The site on this Holliday junction resolvase posed two chemical problems side by side: an exposed strand edge with backbone groups to be hydrogen bonded, and a largely hydrophobic helix face to be covered, with acidic side chains close by. Every structure and binding verdict here came from prediction, and none from measurement.

Target sequence: MIELTIPGDYHGQGRPRTVTNKFTHKTSTYNPNAKEKKDMQKLIRFMTHEKPFRGAISVNLTIYRKMQNSLSKKEREAKEKGIIRPTVKPDLDNKIKLILDAMNGIVWEDDNQIVELNAKEFYSDDPRIEAKIFELDEVIP

Starting sequence of the 86-residue minibinder: MVFVAVPIKLKNGDLLIVSFRNPEGDVKAARDAMEEIKELAEKGLLDSSLVNSPKFIEPLRKIAKKYGLEADFVVKKDGEYIYLNQ

Folding the sequences together gives this model.
Amino acid sequence: MIELTIPGDYHGQGRPRTVTNKFTHKTSTYNPNAKEKKDMQKLIRFMTHEKPFRGAISVNLTIYRKMQNSLSKKEREAKEKGIIRPTVKPDLDNKIKLILDAMNGIVWEDDNQIVELNAKEFYSDDPRIEAKIFELDEVIP
Amino acid sequence: MVFVAVPIKLKNGDLLIVSFRNPEGDVKAARDAMEEIKELAEKGLLDSSLVNSPKFIEPLRKIAKKYGLEADFVVKKDGEYIYLNQ
């Protein structure tokens, strides 16, 4: 079993964006999803020193989205207690895809090993991803 | 075998990455050791300006030994990762 905590507030899939430098007037294109994936992969490699899983695995994710700064006391408490859950962009499935893409080839060999996937999203003042990954027992009659 | 990896934010904003292995399969020891390290960090007793000194790594190794854990420690400082092996 592996337990990982990945700090930060990740957004998931984004389209390539074009930006213009105000001083040079040059235009460049960047892919914000590729940067987030690369940053996450680097941290996961430093966090894990085990060989990738090769068998059937269960992947269990709890994602904590950054809480807004200006909230009423009542709204903040409701979010902290998990009564109010995130139902806004970025979408949870985009975050799942980013996380799975970042772990592929590092925590497990291939995404086809994932036979159970659970993901939950909450608000927190400590934005992070908590991941639990474990191999399932296989029994051949 | 249980493997637990957690980043711990230090007072100066540097990141201490702690990875514990417990071949006996009990995650409690790794979690308890992690909480002791978090307490040192919260009290400002882990000064990453001393990352290259034994003064920084010795308390961490002592905690790992206390709980019978195999451990790896990495510090992210100034955009660089510094491995604290031994």
């Amino acid at each position: 079993m592996i337990e990982l905590t990945i700090p930060g507030d990740y957004h998931g899939q984004g389209r390539p964006r074009t930006v213009t430098n105000k001083f040079t007037h040059k235009t460049s294109t960047y892919n914000p999803n590729a940067k987030e994936k690369k940053d996450m992969q680097k941290l996961i490699r430093f966090m894990t020193h085990e060989k990738p899983f090769r068998g059937a695995i269960s992947v269990n994710l709890t994602i904590y989205r950054k809480m807004q700064n200006s909230l009423s006391k009542k709204e903040r408490e409701a979010k902290e207690k998990g009564i109010i859950r995130p139902t806004v962009k970025p979408d949870l499935d985009n975050k799942i895809k980013l996380i799975l893409d970042a772990m592929n080839g590092i925590v497990w060999e291939d995404d086809n090993q994932i036979v159970e996937l659970n993901a939950k999203e909450f608000y927190s003042d400590d934005p992070r991803i908590e991941a639990k990954i474990f191999e399932l027992d296989e029994v051949i009659p | 075998m249980v493997f637990v990896a957690v980043p711990i934010k230090l007072k100066n904003g540097d990141l201490l990455i702690v990875s514990f292995r417990n071949p006996e399969g009990d995650v409690k020891a790794a979690r308890d050791a992690m909480e002791e390290i978090k307490e040192l960090a919260e009290k400002g007793l882990l000064d990453s300006s001393l990352v290259n000194s034994p003064k920084f790594i010795e308390p961490l190794r002592k905690i790992a030994k206390k709980y019978g854990l195999e451990a790896d420690f990495v510090v992210k400082k100034d955009g660089e990762y510094i491995y604290l092996n031994q």

The binder's first strand paired with the target's edge, its Met1, Phe3 and Ala5 making backbone hydrogen bonds to target Met1, Glu3 and Thr5. The rest of its sheet lay against the helix bearing target Phe46 and Met47. Each candidate was made from the best design so far, called the parent sequence.

Candidate 1 combined A5Y and S19G. Binder Ala5 had rested against target Met47, and Ser19, on the second strand, had hydrogen bonded to that methionine's backbone. For predicted binding, the pair was harmful. No reliable complex emerged. A tyrosine may have crowded the paired strands, and glycine has no hydroxyl to offer, but the two effects could not be separated.

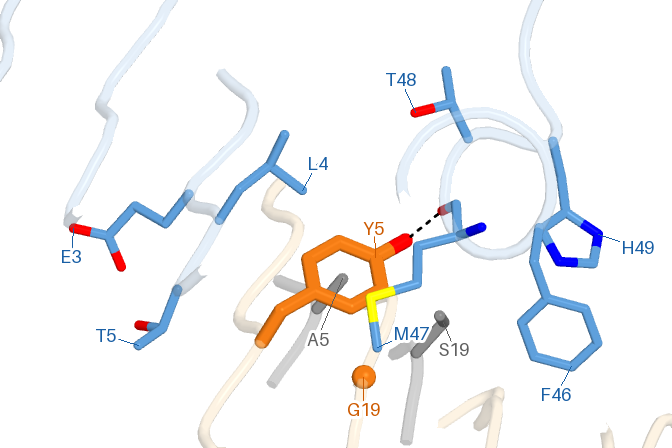
A5Y and S19G near target Glu3, Thr5 and Met47, with old side chains in gray, new ones in orange and target residues in blue. The close-ups each come from a single predicted structure, whose polar contacts are dashed; some don't hold up in repeat predictions, and the text doesn't count them.

Candidate 2 carried V27E and Y81E. Val27, in the binder's first helix, had grazed target Glu3, while Tyr81, on the fourth strand, had lain against target Lys42 and Phe46. Computed affinity decreased relative to the parent sequence. The binder could not be placed with confidence, so repulsion from Glu3 and lost aromatic packing remained only possible causes.

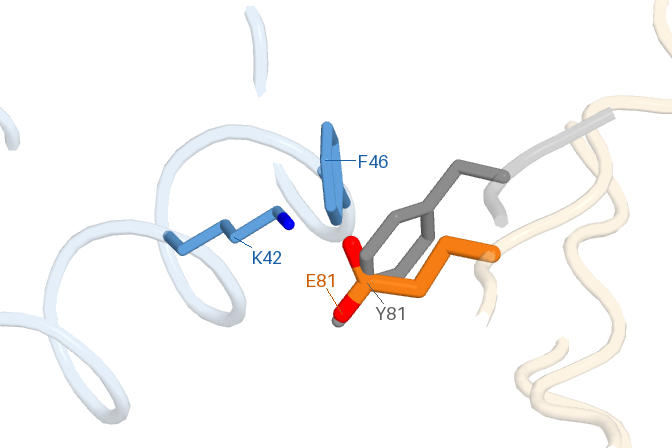
Y81E with target Lys42 and Phe46.

Candidate 3 made two mutations on the second strand, I17Y and S19A. Binder Ile17 had touched target Leu43 and Met47, beside the hydrogen bond from Ser19. The pair was expected to weaken the complex. There was no dependable pose to inspect, though a bulky ring against the helix and a missing serine hydroxyl were both plausible costs.

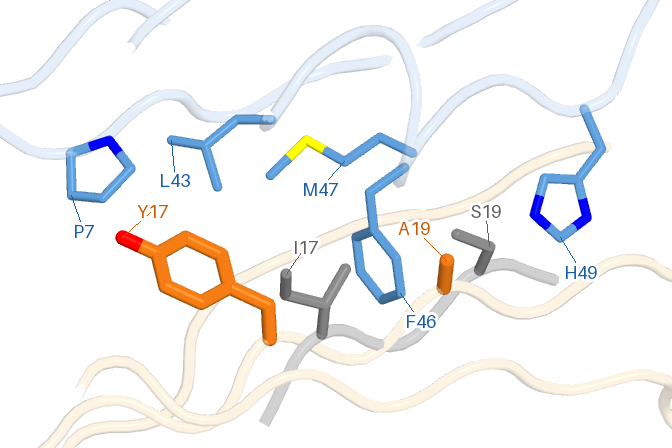
I17Y and S19A with target Leu43, Phe46 and Met47.

Candidate 4 joined I17Y to Y81I, replacing two binder residues that between them had covered target Lys42, Leu43, Phe46 and Met47. Relative to the parent sequence, it was predicted to bind worse. Its placement was also uncertain. The recurrence of Tyr17 cast suspicion on that residue, although it had not been tried alone.

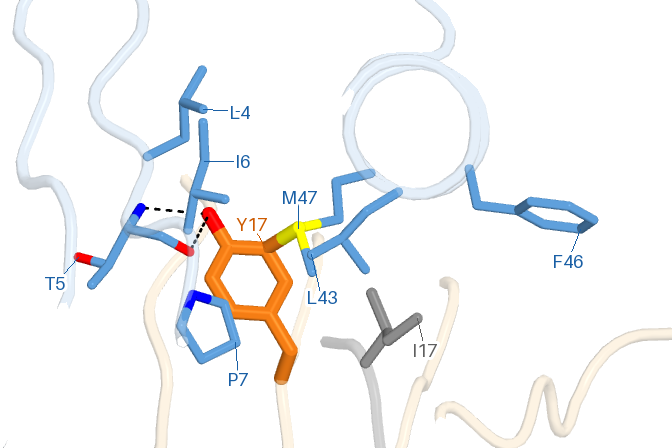
I17Y with target Pro7, Leu43, Phe46 and Met47.

Candidate 5 carried V6E and V74M. Binder Val6 had only brushed target Thr5 and Met47, and Val74, on the third strand, had scarcely reached target Phe46. The variant performed better than the parent sequence in the prediction and replaced it. Glu6 now leaned on Thr5, and Met74 on Phe46. Binder Ile17 and Asp72 also gained contact with Phe46 as Tyr81 lost it, and Ser19 settled against Met47. Fuller burial of the target's aromatic ring was a likely reason, though neither mutation could be credited separately.

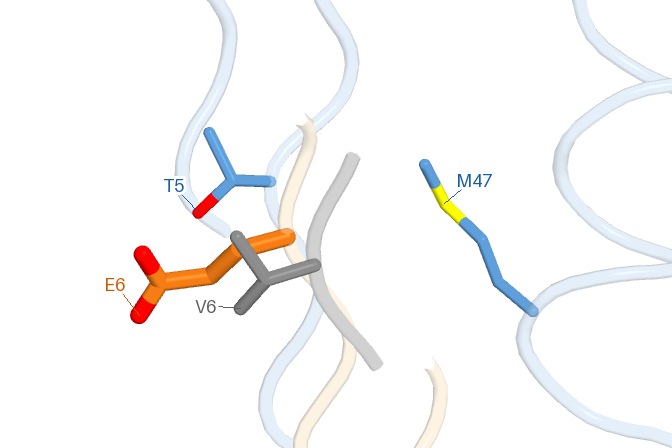
V6E with target Thr5 and Met47.

Candidate 6 introduced V4L and F73S. In the new parent, binder Val4 had made only glancing contact with target Glu3, as had Phe73 with target Phe46. Together the mutations were a neutral change for modelled binding. Leu4 reached Glu3, Ser73 stayed marginal, and contacts from binder Phe3 to target His49 and from Ser19 to the body of Met47 slipped away. Neither mutated position seemed to bear much load, and the parent was kept.

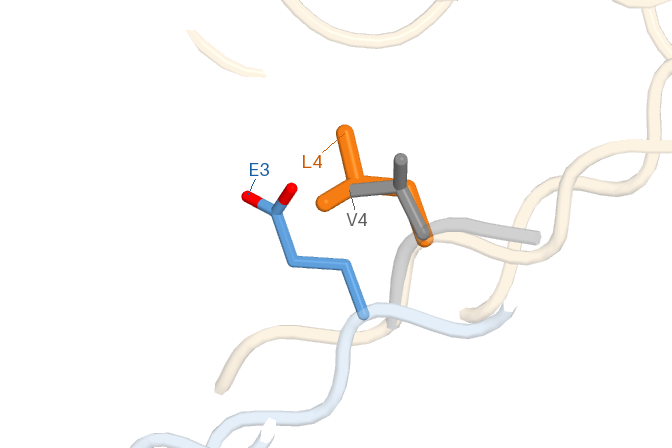
V4L with target Glu3.

Candidate 7 paired R21H with F73I. Binder Arg21, on the second strand, had formed a salt bridge with target Glu50, while Phe73 had sat at the fringe of target Phe46. The mutations were computed to harm binding. His21 merely skimmed target Met47 and His49, and Ile73 remained peripheral. The lost salt bridge was the likelier cause, since histidine is shorter than arginine and mostly uncharged.

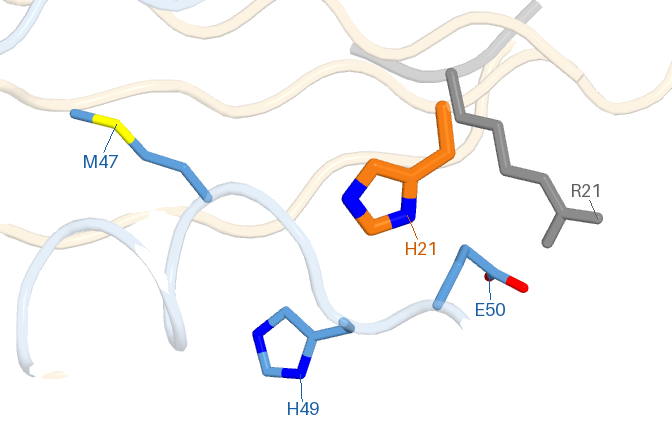
R21H with target Met47, His49 and Glu50.

Candidate 8 carried F3W and R31K. Binder Phe3 had lain among target Ile2, Met47, Thr48, His49 and Glu50. Arg31, in the binder's first helix, had bridged to target Glu3 while sitting near the like charge of target Lys132. Predicted affinity increased, and this became the parent sequence. Trp3 touched the same residues as before, and Lys31 kept the salt bridge without the close approach to Lys132. Either relieved repulsion or the larger ring could have accounted for the gain.

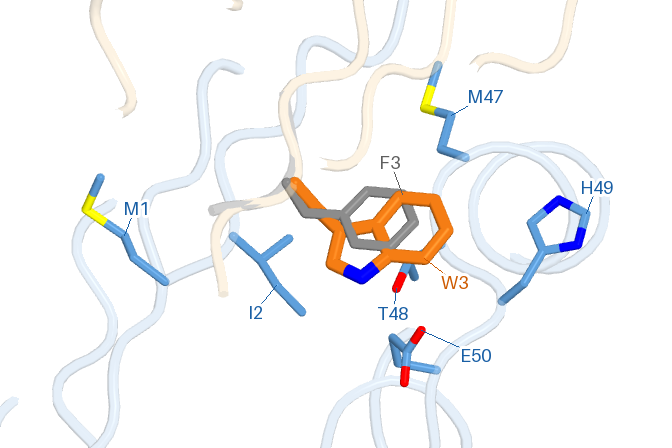
F3W with target Ile2, Met47, Thr48, His49 and Glu50.

Candidate 9 was the single mutation P7S. Binder Pro7, on the first strand, had nestled against target Thr5 and Pro7. The change was expected to weaken the complex. Serine retained only the contact with the target's proline, and elsewhere binder Trp3 lost target Met47 and Val27 lost target Met1. The proline ring probably supplied both nonpolar surface and useful stiffness.

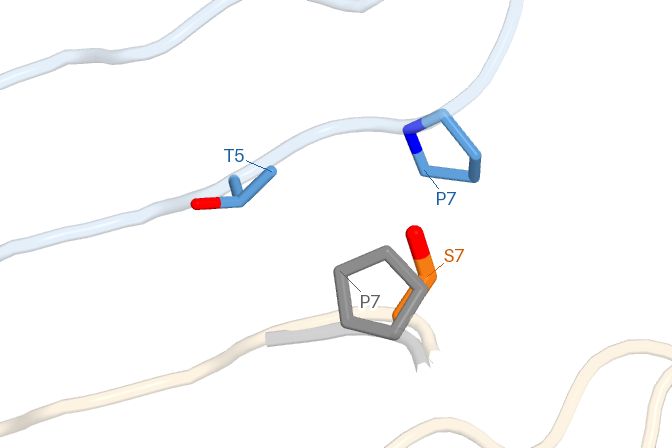
P7S with target Thr5 and Pro7.

Candidate 10 carried A5F alone. Binder Ala5 had paired with the backbone of target Glu3 and Thr5, its methyl group against Met47. Relative to the parent sequence, the variant was predicted to bind far worse. Phe5 kept the hydrogen bonds and added packing with target Leu4, Thr5 and Leu43, but binder Ile17 lost Met47. The ring apparently wedged into a space suited to a methyl group, gaining contacts at the expense of the surrounding fit.

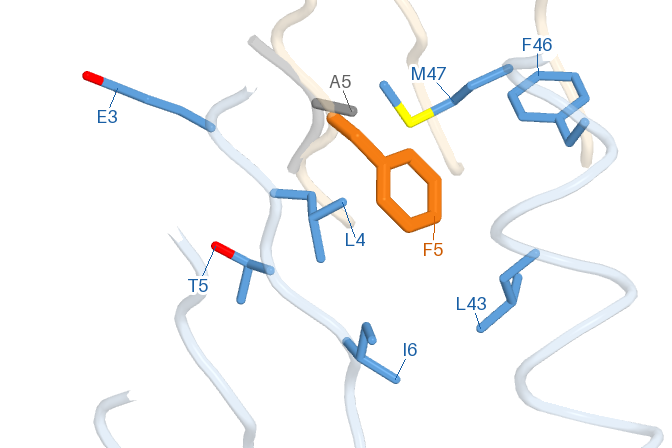
A5F with target Leu4, Thr5, Leu43 and Met47.

Candidate 11 was W3I. The binder's tryptophan had spanned target Ile2 and the stretch from Met47 to Glu50. In the prediction, the variant performed far better than the parent sequence and took its place. Ile3 kept the backbone bonds to target Met1 and Glu3 but packed against only Ile2, Thr48 and Glu50. Beta-branched residues favor strands, so a better-ordered, snugger pairing may have outweighed both the smaller footprint and a new approach of binder Glu70 to the like-charged Glu50.

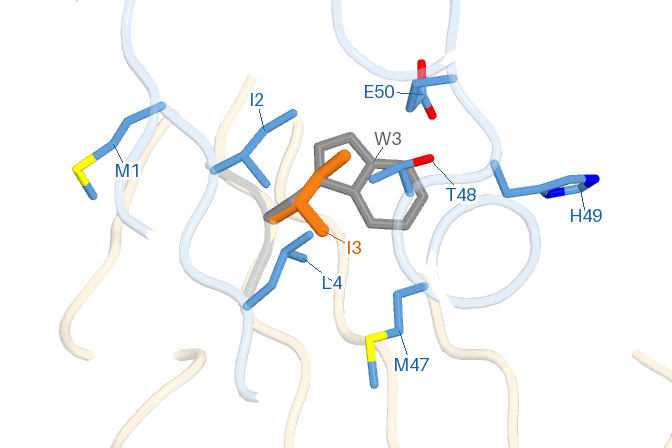
W3I with target Ile2, Met47, Thr48, His49 and Glu50.

Candidate 12 combined V2M and I3M. Binder Val2 had hardly touched target Met1, while Ile3 had sat against target Ile2, Thr48 and Glu50. The pair was a setback for computed binding. Both methionines reproduced the old contacts, which therefore did not explain the result. Trading two branched strand residues for flexible ones may have loosened the edge.

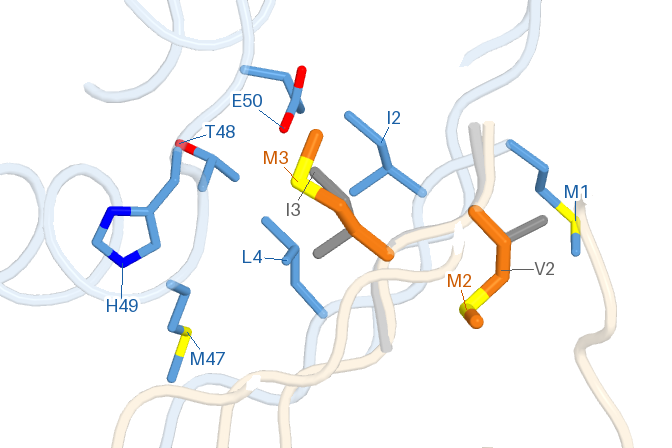
I3M and V2M with target Met1, Ile2, Thr48 and Glu50.

Candidate 13 changed only that isoleucine, with I3L, at the same patch of target Ile2, Thr48 and Glu50. For predicted binding, the mutation was harmful. Leu3 exchanged Glu50 for target Met47, and binder Glu70 was no longer close to Glu50. Because the two side chains are isomers, the loss pointed to shape, with branching next to the backbone likely mattering more than size.

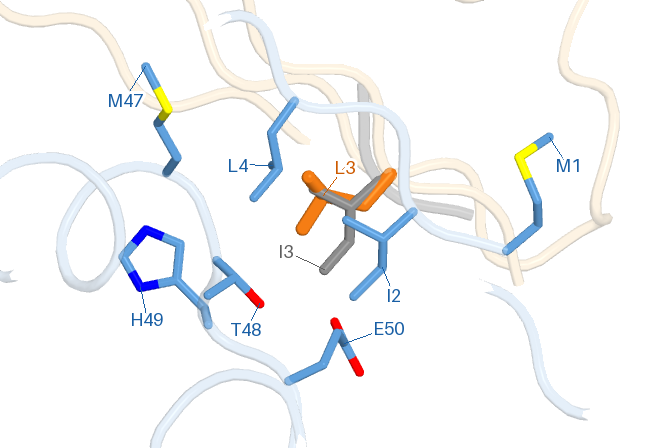
I3L with target Ile2, Met47, Thr48 and Glu50.

Candidate 14 carried I17N and S19N. Binder Ile17 had covered target Phe46 and Met47, and Ser19 had both touched Met47 and bonded to its backbone. Modelled affinity decreased sharply relative to the parent sequence. Asn19 preserved the serine's interactions, whereas Asn17 held only Phe46. A polar amide against this hydrophobic face was the more evident liability, though the mutations were not separated.

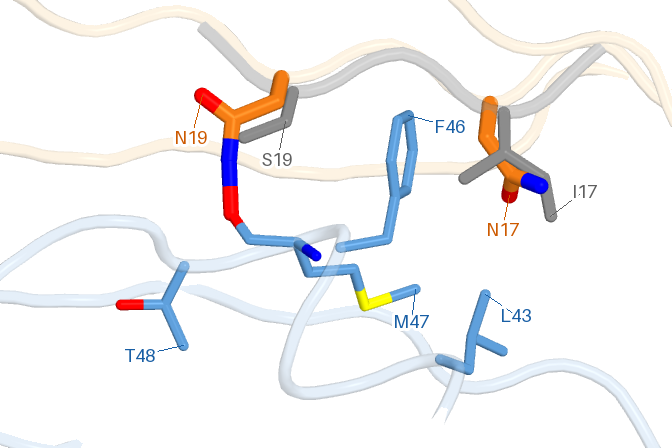
S19N and I17N with target Leu43, Phe46, Met47 and Thr48.

Candidate 15 joined A5L to M74L, at binder positions that had touched target Met47 and Phe46, respectively. The pair was expected to weaken the complex greatly. Both leucines kept those partners, Leu5 added target Leu4, and binder Asp72 gained a hydrogen bond to target His49, but Ile3 lost target Thr48. Crowding at position 5 would fit the earlier tyrosine and phenylalanine results, although Leu74 could have contributed.

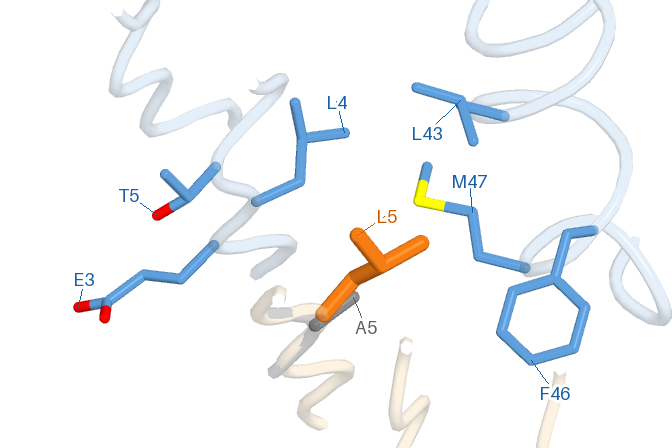
A5L with target Glu3, Leu4, Thr5 and Met47.

Candidate 16 combined I17Y and Y83L. Binder Ile17 had lain across target Phe46 and Met47, and Tyr83 had met Phe46 from the fourth strand. The variant was predicted to bind far worse than the parent sequence. As with every Tyr17 candidate, no trustworthy pose resulted. Tyrosine was probably too large there, and the loss of the ring at 83 may have added to the cost.

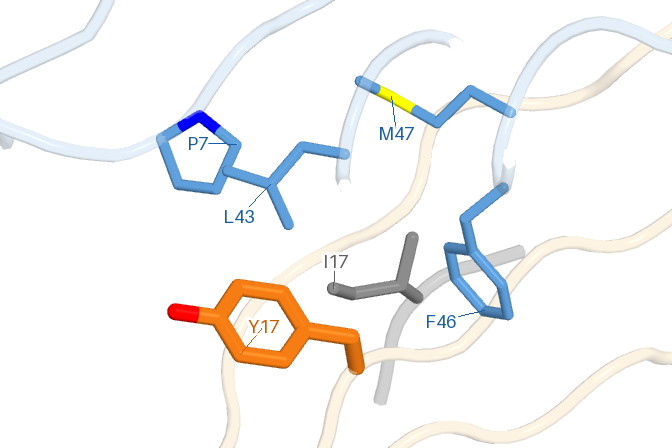
I17Y with target Pro7, Leu43, Phe46 and Met47.

Candidate 17 was V4L on its own, where binder Val4 had just grazed target Glu3. Its computed performance was on par with the parent sequence, which was retained. Leu4 packed against Glu3 and no other contact changed. Side chains alternate along a strand, so this one probably pointed away from the hydrophobic face engaged by positions 3 and 5.

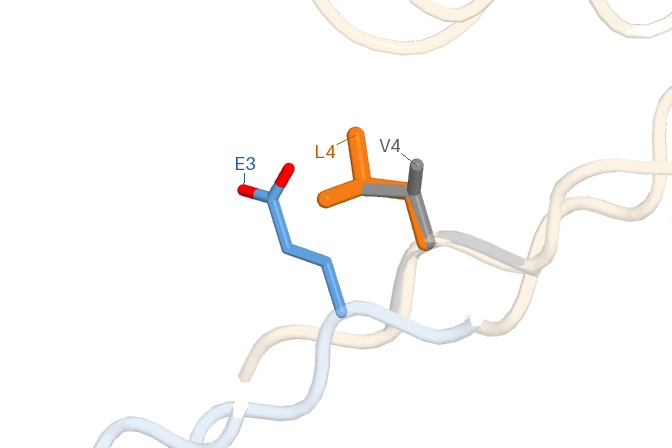
V4L beside target Glu3.

Candidate 18 carried I3L and R21S. Both binder residues had contacted target Glu50, Ile3 by packing and Arg21 also through a salt bridge. The pair was a setback for predicted binding. Leu3 again shifted to target Met47, and Ser21 barely reached His49 and Glu50. A new hydrogen bond from binder Asp72 to target His49 did not appear to compensate. Since I3L was unfavorable alone, the cost of losing the bridge remained unresolved.

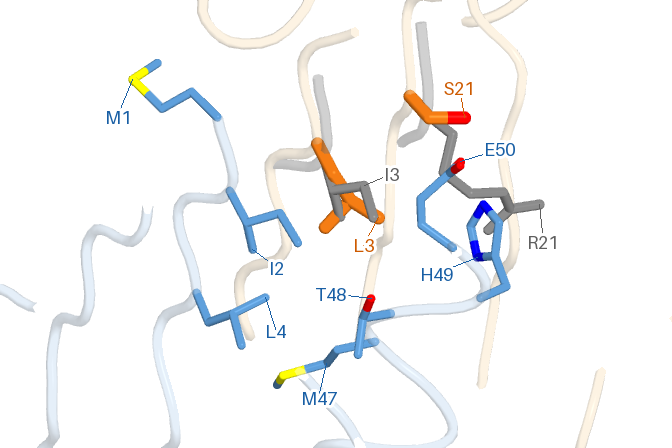
I3L and R21S with target Ile2, Met47, His49 and Glu50.

The best design overall was candidate 11, which differed from the start by F3I, V6E, R31K and V74M. It was predicted to bind far better than the start, with a confidently modelled interface.

Its sequence: MVIVAEPIKLKNGDLLIVSFRNPEGDVKAAKDAMEEIKELAEKGLLDSSLVNSPKFIEPLRKIAKKYGLEADFMVKKDGEYIYLNQ

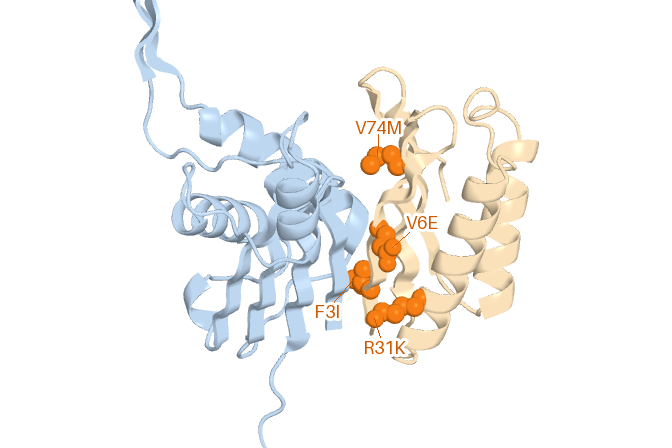
The whole final complex, with the target in pale blue, the binder in pale orange and side chains that differ from the start as orange spheres.

The predictions favored a binder strand paired with target Met1, Glu3 and Thr5, carrying a beta-branched isoleucine at position 3, a small alanine at 5 and proline at 7. Single mutations supported each of these choices, while position 4 accepted either valine or leucine.

Evidence elsewhere came from paired mutations and was less specific. It favored covering target Phe46 and Met47 with an aliphatic Ile17, a long Met74 and an aromatic Tyr83, with Ser19 bonding to the helix backbone. At the rim, it favored binder Arg21 and Lys31 opposite target Glu50 and Glu3. The predictions disfavored bulk at position 5, along with variants that put tyrosine or asparagine at 17, removed the charge at 21 or replaced the tyrosine at 81. Along the paired strand, side-chain shape appeared to count for more than touching additional target residues.